The starting design was a 122-residue nanobody that sat against an ArnR1-like winged helix-turn-helix domain-containing protein from a Desulfurococcaceae archaeon, using all three CDRs and part of its framework.

Target sequence: MVRGSPSTQAVAILEIAAKLGGVVSGEALYAELRKLSDISFGEFLRLLMVLELRGLVRVTTASESRFFIHLTERAIKILTTRELPEEE

Starting nanobody: QVQLVESGGGLVQAGGSLRLSCAASGSISSVAIHGWYRQAPGKQRELVAVIDEDELAAYADSVEGRSTISSDNAKNTVYLQLSSLKPEDTAVYYCNAFTGEDDIESSFTLYWGQGTQVTVSS

Folding the sequences together gives this model.
């Protein structure tokens, strides 16, 4: 594996956010991503903003220092299509 | 602690241009990325442009080709030039910044400005 290209890391962000319920703190998402990748925090932030530009996430503020990441319906659709067929 | 102040909004006719400014003040140790957002009445806030510390920019489809984000590091100011304005560009425009205050990578703060109104008349 894997030195994680930007597109691979972007998909991992979306998959982790979905696994964690579709609304996840930035801290929690980064911690999970670090289990899979040596991504720096700066790289993580850049990917989040690119994902938000593409309408795949929305970043909100919970307090002055904390933010939350919300998956959009578009992101869920992309993950569902990519993971066919993944019913239990 | 950082403050962001937007300016440059106003009333403009369709087809016109505006340059929005986002001036940062206070103790900034580093800024990883700036964004410009907008929120029209009754709509969700949307990100329209970003610029990172290397001045690499990206744009939402809705404003690509009609906007330019840039930075002036000497003035700690980020700009959003809007051109070929349409009535649907009417919104409050906000800037934000992600910054790490003590070089602690997992300790960062998201700052928001108060917003500047852009109104595009037809």
């Amino acid at each position: 594996m894997v030195r994680g290209s930007p597109s691979t890391q972007a998909v991992a962000i979306l998959e982790i956010a979905a696994k964690l319920g579709g609304v996840v703190s930035g801290e929690a998402l980064y911690a999970e991503l670090r289990k899979l990748s040596d991504i720096s925090f700066g790289e993580f932030l850049r990917l989040l903003m690119v994902l938000e530009l593409r309408g795949l996430v929305r970043v909100t503020t919970a307090s002055e220092s904390r933010f939350f990441i919300h998956l959009t319906e578009r992101a869920i659709k992309i993950l569902t299509t990519r993971e066919l067929p993944e019913e239990e | 602690q950082v403050q962001l102040v937007e300016s440059g909004g106003g009333l403009v006719q369709a087809g016109g241009s505006l340059r929005l400014s986002c001036a940062a003040s206070g103790s900034i140790s580093s800024v990883a990325i700036h964004g410009w957002y907008r929120q029209a009445p009754g709509k969700q806030r949307e990100l329209v442009a970003v610029i990172d510390e290397d001045e690499l920019a990206a744009y939402a489809d809705s404003v690509e080709g009609r906007s330019t984000i840039s930075s002036d590091n000497a003035k700690n100011t980020v700009y959003l030039q809007l051109s070929s304005l349409k009535p649907e560009d009417t919104a409050v425009y906000y800037c934000n910044a992600f910054t790490g205050e003590d070089d602690i990578e997992s300790s960062f703060t998201l700052y928001w400005g108060q917003g500047t109104q852009v109104t595009v008349s037809s």

All structures and binding effects here were computed, not measured. Numbering is sequential along each chain and follows no antibody scheme.

The binder's I33, L47, V50 and F98 gathered around M49 on a target helix, while its Y37 hydrogen-bonded to target E52 and its D52 formed a salt bridge with target R46. From CDR3, F98, F108 and L110 all lay against F67 on a target strand. Each round began from the template, meaning the best design up to that point.

Round 1 tried L56R in CDR2, and predicted affinity increased. Leucine had made no consistent contact, whereas arginine lay against target R46, and binder F108 also reached target E27. Arginines can stack despite their like charges, which may explain the gain. R56 entered the template.

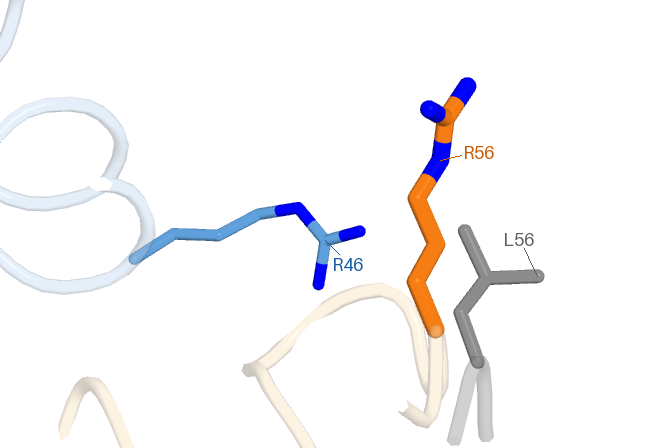
L56R beside target R46, with the old side chain in gray, the new one in orange and target residues in blue. Dashes in these pictures mark polar contacts in a single prediction; only those that persist from model to model count as bonds in the text.

In round 2, F98R in CDR3 caused a large decrease in predicted affinity. Phenylalanine had covered target L45, M49 and F67, and with arginine the binder could not be placed reliably. Burying a charge in that hydrophobic patch was probably too costly, and F98 stayed.

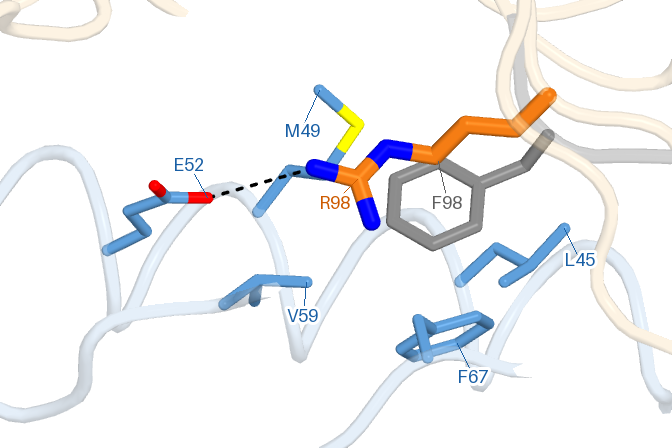
F98R with target L45, M49, E52, V59 and F67.

Round 3 made the CDR1 replacement H34W, which increased predicted affinity and was kept. Neither side chain consistently touched the target, so the effect was presumably indirect. CDR3 shifted its contacts: F108 left target E27 and Y30 for L45, T109 met target E64, and L110 met target T61. Binder I33 meanwhile lost target L45.

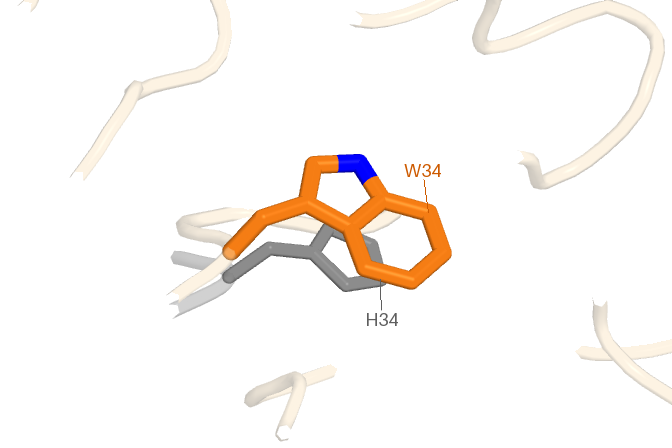
H34W, with no target residue near enough to draw.

With Y59P in CDR2, round 4 saw predicted affinity decrease. The tyrosine's backbone had hydrogen-bonded to target R54, but proline only grazed target L53 and R54. Proline lacks an amide hydrogen and restricts the backbone, either of which could have cost that bond. Y59 was retained.

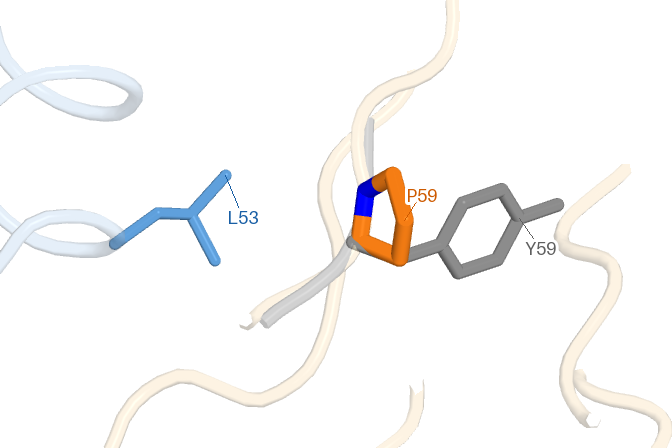
Y59P next to target L53.

Round 5 tested I33R in CDR1, and predicted affinity fell sharply. Isoleucine had rested on target R46 and M49, while the arginine variant gave no trustworthy binding arrangement and was dropped. A long, positive side chain probably fitted poorly between a methionine and another positive charge.

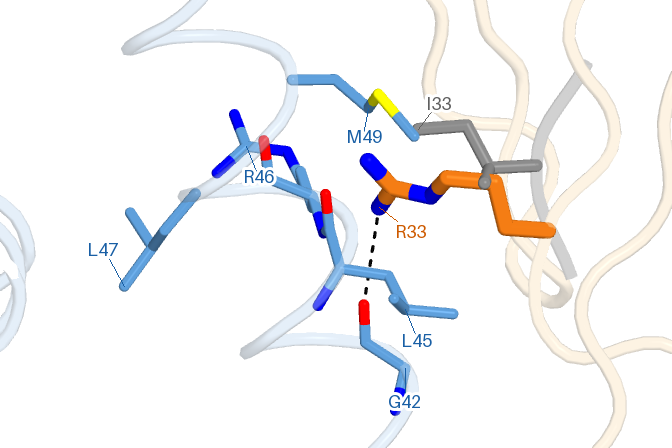
I33R among target G42, L45, R46, L47 and M49.

T109H in CDR3 left predicted affinity essentially unchanged in round 6. Histidine touched target E64 as threonine had. Binder D102 gained hydrogen bonds to target S40 and the G42 backbone, and binder Y111 reached target E64, but these brought no clear benefit. The template kept T109.

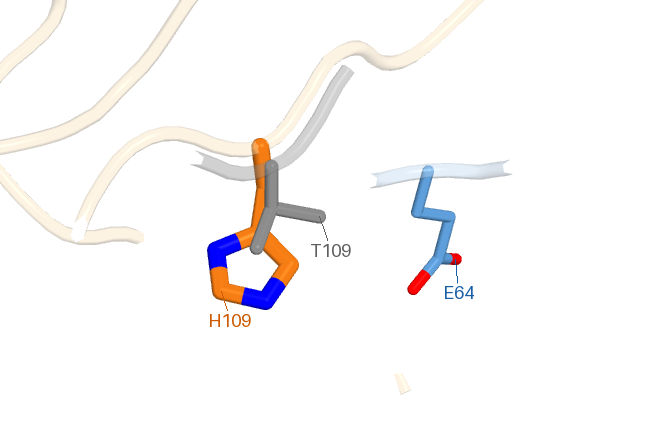
T109H alongside target E64.

Round 7 introduced F98M, and predicted affinity decreased greatly. In this template phenylalanine touched target L45 and F67, but methionine held only L45, and binder T109 lost target E64. Hydrophobicity alone seemed insufficient without a ring to span the helix and strand, so F98 remained.

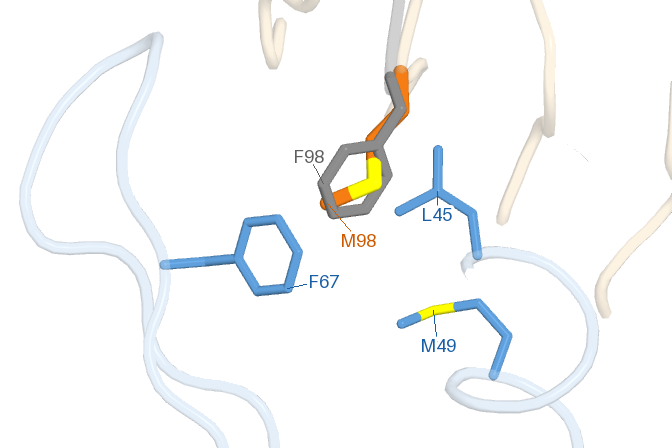
F98M with target L45, M49 and F67.

The CDR2 replacement V50D, in round 8, brought a steep drop in predicted affinity. The binder's valine had nestled against target M49 and L53, and with aspartate no dependable complex emerged. A carboxylate there would probably have shed water without finding a polar partner. Valine stayed.

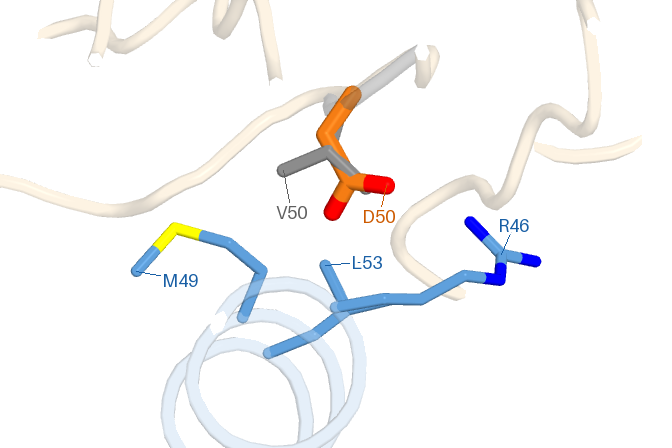
Binder V50D facing target R46, M49 and L53.

Round 9 placed G100L in CDR3, and predicted affinity rose. Glycine had no lasting contact, while leucine reached target F41. Binder S106 also settled against target Y30 and F41, and F108 traded target L45 for S65. Covering this aromatic surface apparently outweighed the loss of the hydrogen bond from binder Y37 to target E52. L100 joined R56 and W34 in the template.

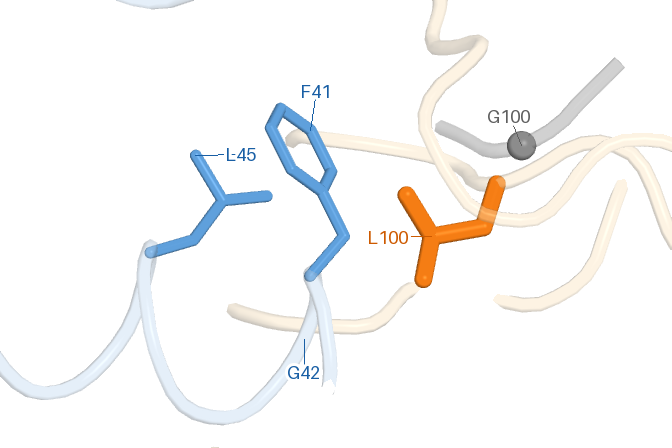
G100L near target F41, G42 and L45.

In round 10, F108A in CDR3 decreased predicted affinity. The ring had lain across target F41, S65, R66 and F67, of which alanine reached only F41. The backbone hydrogen bond from binder R45 to target R58 also disappeared. Binder Y37 regained target E52, which apparently did not compensate, and F108 was kept.

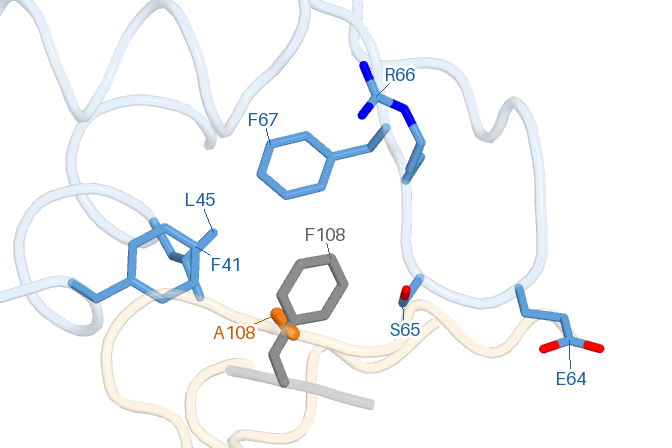
F108A with target F41, L45, E64, S65, R66 and F67.

Round 11 tried A58R in CDR2, and predicted affinity went down. Alanine had only brushed target V50 and L53. Arginine formed a salt bridge with target E88 but came close to the positive target R54, while binder R56 lost target R46 and F98 lost target M49. Repulsion and disturbed packing may have outweighed the new bridge, and the replacement was discarded.

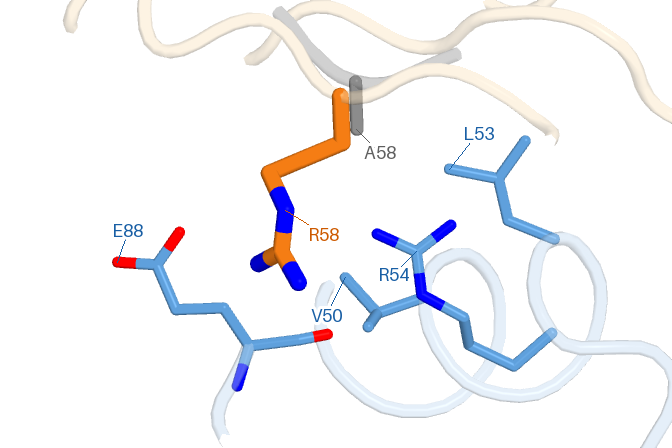
A58R with target V50, L53, R54 and E88.

S106T in CDR3 made no appreciable difference to predicted affinity in round 12. Both residues sat against target Y30 and F41, so the extra methyl group seemed to add little. Serine remained.

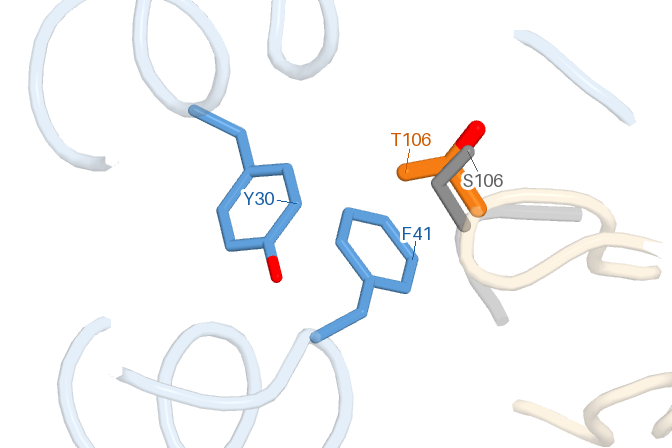
S106T beside target Y30 and F41.

For R56Y in round 13, the result was a decrease in predicted affinity. Tyrosine still lay against target R46 and removed the like-charge pairing, though binder F108 lost target R66. These contacts did not clearly explain the preference for arginine, which stayed in the template.

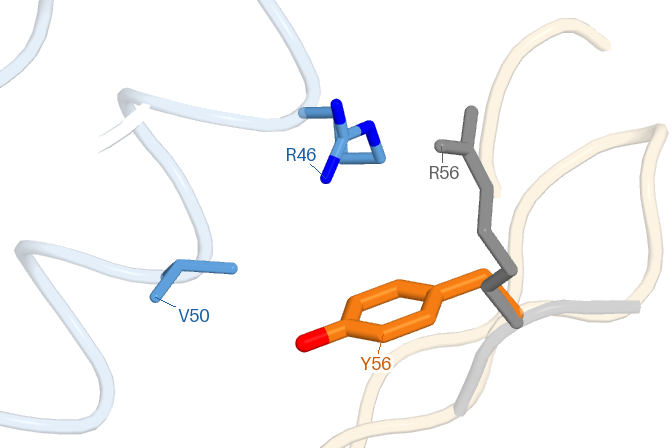
R56Y near target R46 and V50.

Round 14 made D52A in CDR2, and predicted affinity held about level. Alanine kept contact with target R46 without the salt bridge, and binder Q44 gained contact with target R58. The bridge thus appeared to contribute little overall, perhaps because pairing charges means giving up bound water. D52 was left in place.

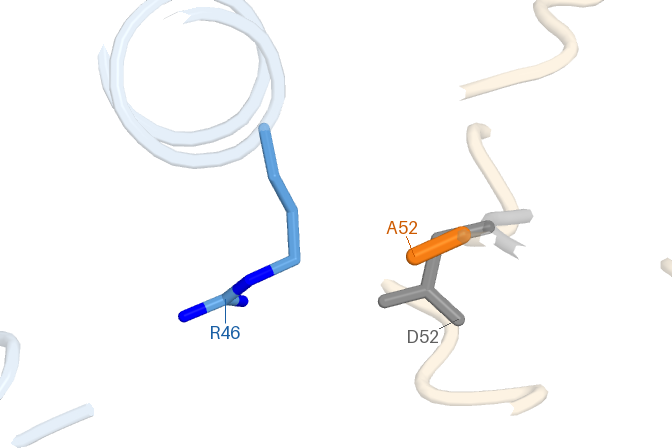
D52A next to target R46.

With F108G in round 15, predicted affinity dropped steeply. Glycine only skimmed target F41 and S65, leaving R66 and F67 behind. As with alanine, binder R45 lost its bond to target R58 and L110 lost target E64. The larger penalty may reflect still poorer packing and a more flexible loop. The template was unchanged.

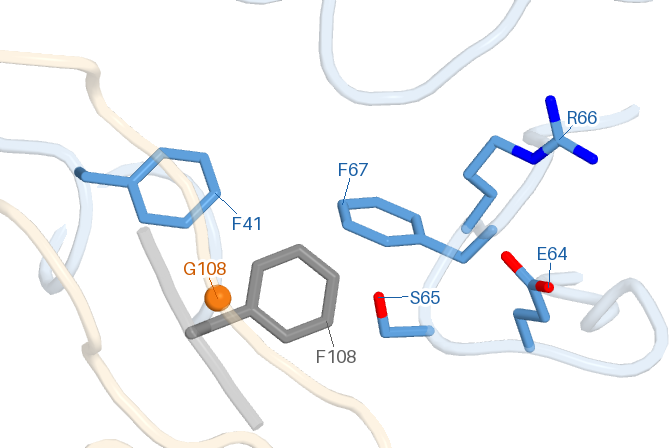
F108G with target F41, E64, S65, R66 and F67.

Round 16 tested F98L, which greatly decreased predicted affinity and was not kept. Leucine retained target L45 but lost M49 and F67, and binder S106, F108 and L110 also gave up contacts. A new salt bridge from binder E64 to target R54 did not rescue it. Like methionine, leucine seemed unable to replace the ring's broad, flat surface.

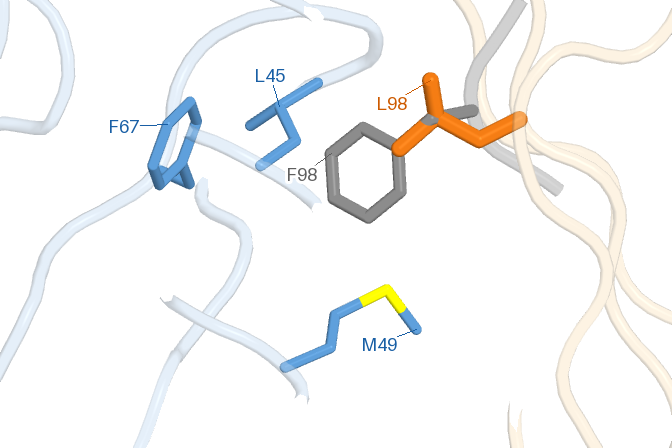
F98L facing target L45, M49 and F67.

In round 17, R56G lowered predicted affinity. Glycine made a backbone hydrogen bond to target R46 in place of side-chain packing, and binder E55 moved against that residue, while binder R45 lost its bond to target R58. Together with the leucine and tyrosine results, this suggested a particular preference for arginine, which was retained.

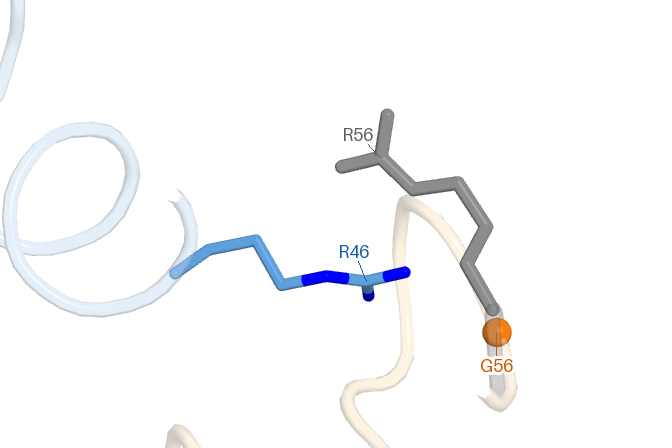
R56G beside target R46.

Round 18 brought T109P, and predicted affinity decreased. Threonine had rested on target E64, whereas proline made only glancing contact with E64 and S65. The backbone bonds from binder R45 and Y59 to target R58 and R54 were lost, as was the contact of I33 with target M49. A constrained CDR3 may have shifted the whole binder. T109 stayed.

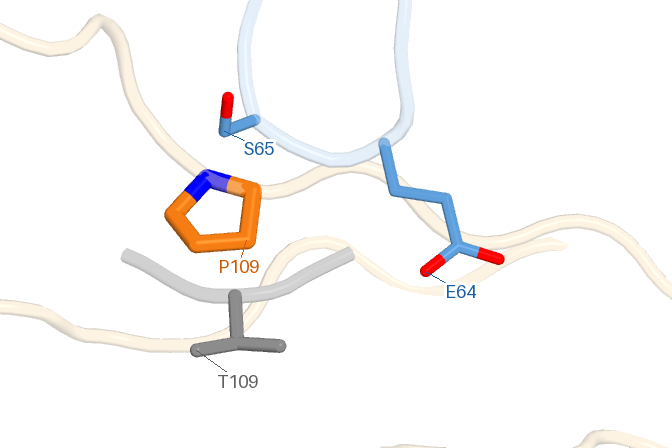
T109P near target E64 and S65.

After T109V in round 19, predicted affinity was much the same. Valine, similar in shape to threonine, kept the contact with target E64, suggesting that the hydroxyl was dispensable. The replacement was not carried forward.

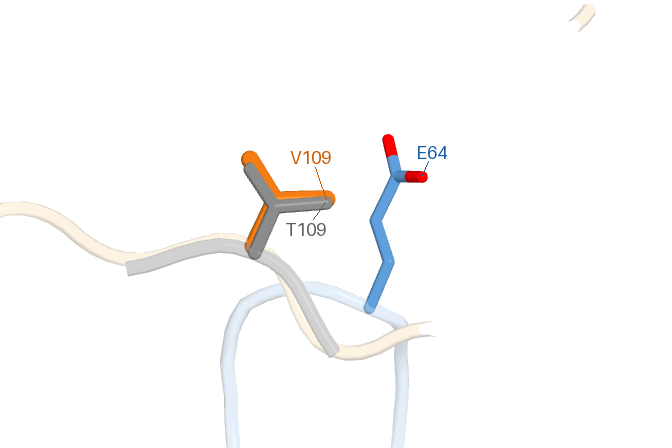
T109V alongside target E64.

The best design overall was H34W/L56R/G100L, with a confidently modelled interface and a large increase in predicted affinity over the start.

Final nanobody: QVQLVESGGGLVQAGGSLRLSCAASGSISSVAIWGWYRQAPGKQRELVAVIDEDERAAYADSVEGRSTISSDNAKNTVYLQLSSLKPEDTAVYYCNAFTLEDDIESSFTLYWGQGTQVTVSS

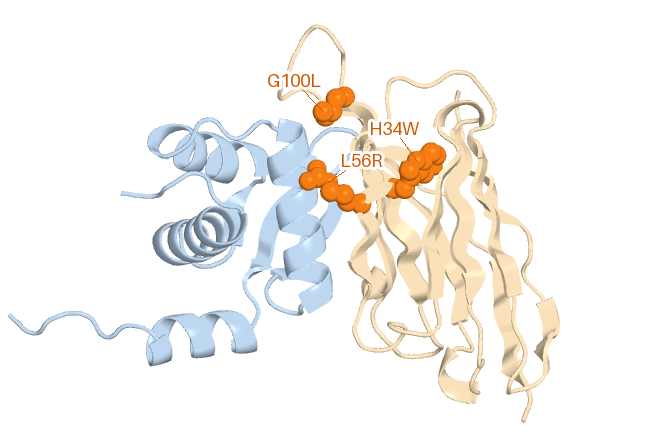
The final complex, with the target in pale blue, the binder in pale orange and the H34W/L56R/G100L side chains as orange spheres.

Against this target, the predictions favored broad hydrophobic coverage of its F41, L45, M49, L53 and F67. On the binder, that meant phenylalanine at 98 and 108, leucine at 100 to reach target F41, and nonpolar I33 and V50 around target M49, alongside binder L47, which was never varied. Arginine was the best residue tried at 56, against target R46, and tryptophan at 34 seemed to help indirectly.

The binder had more freedom at 52, 106 and 109, where alanine, threonine, and histidine or valine, respectively, were tolerated. The predictions disfavored the charges tried at 33, 50, 58 and 98, aliphatic substitutes for F98, small residues at 108, and proline at 59 or 109. Overall, they favored preserving close nonpolar packing over adding hydrogen bonds or salt bridges around it.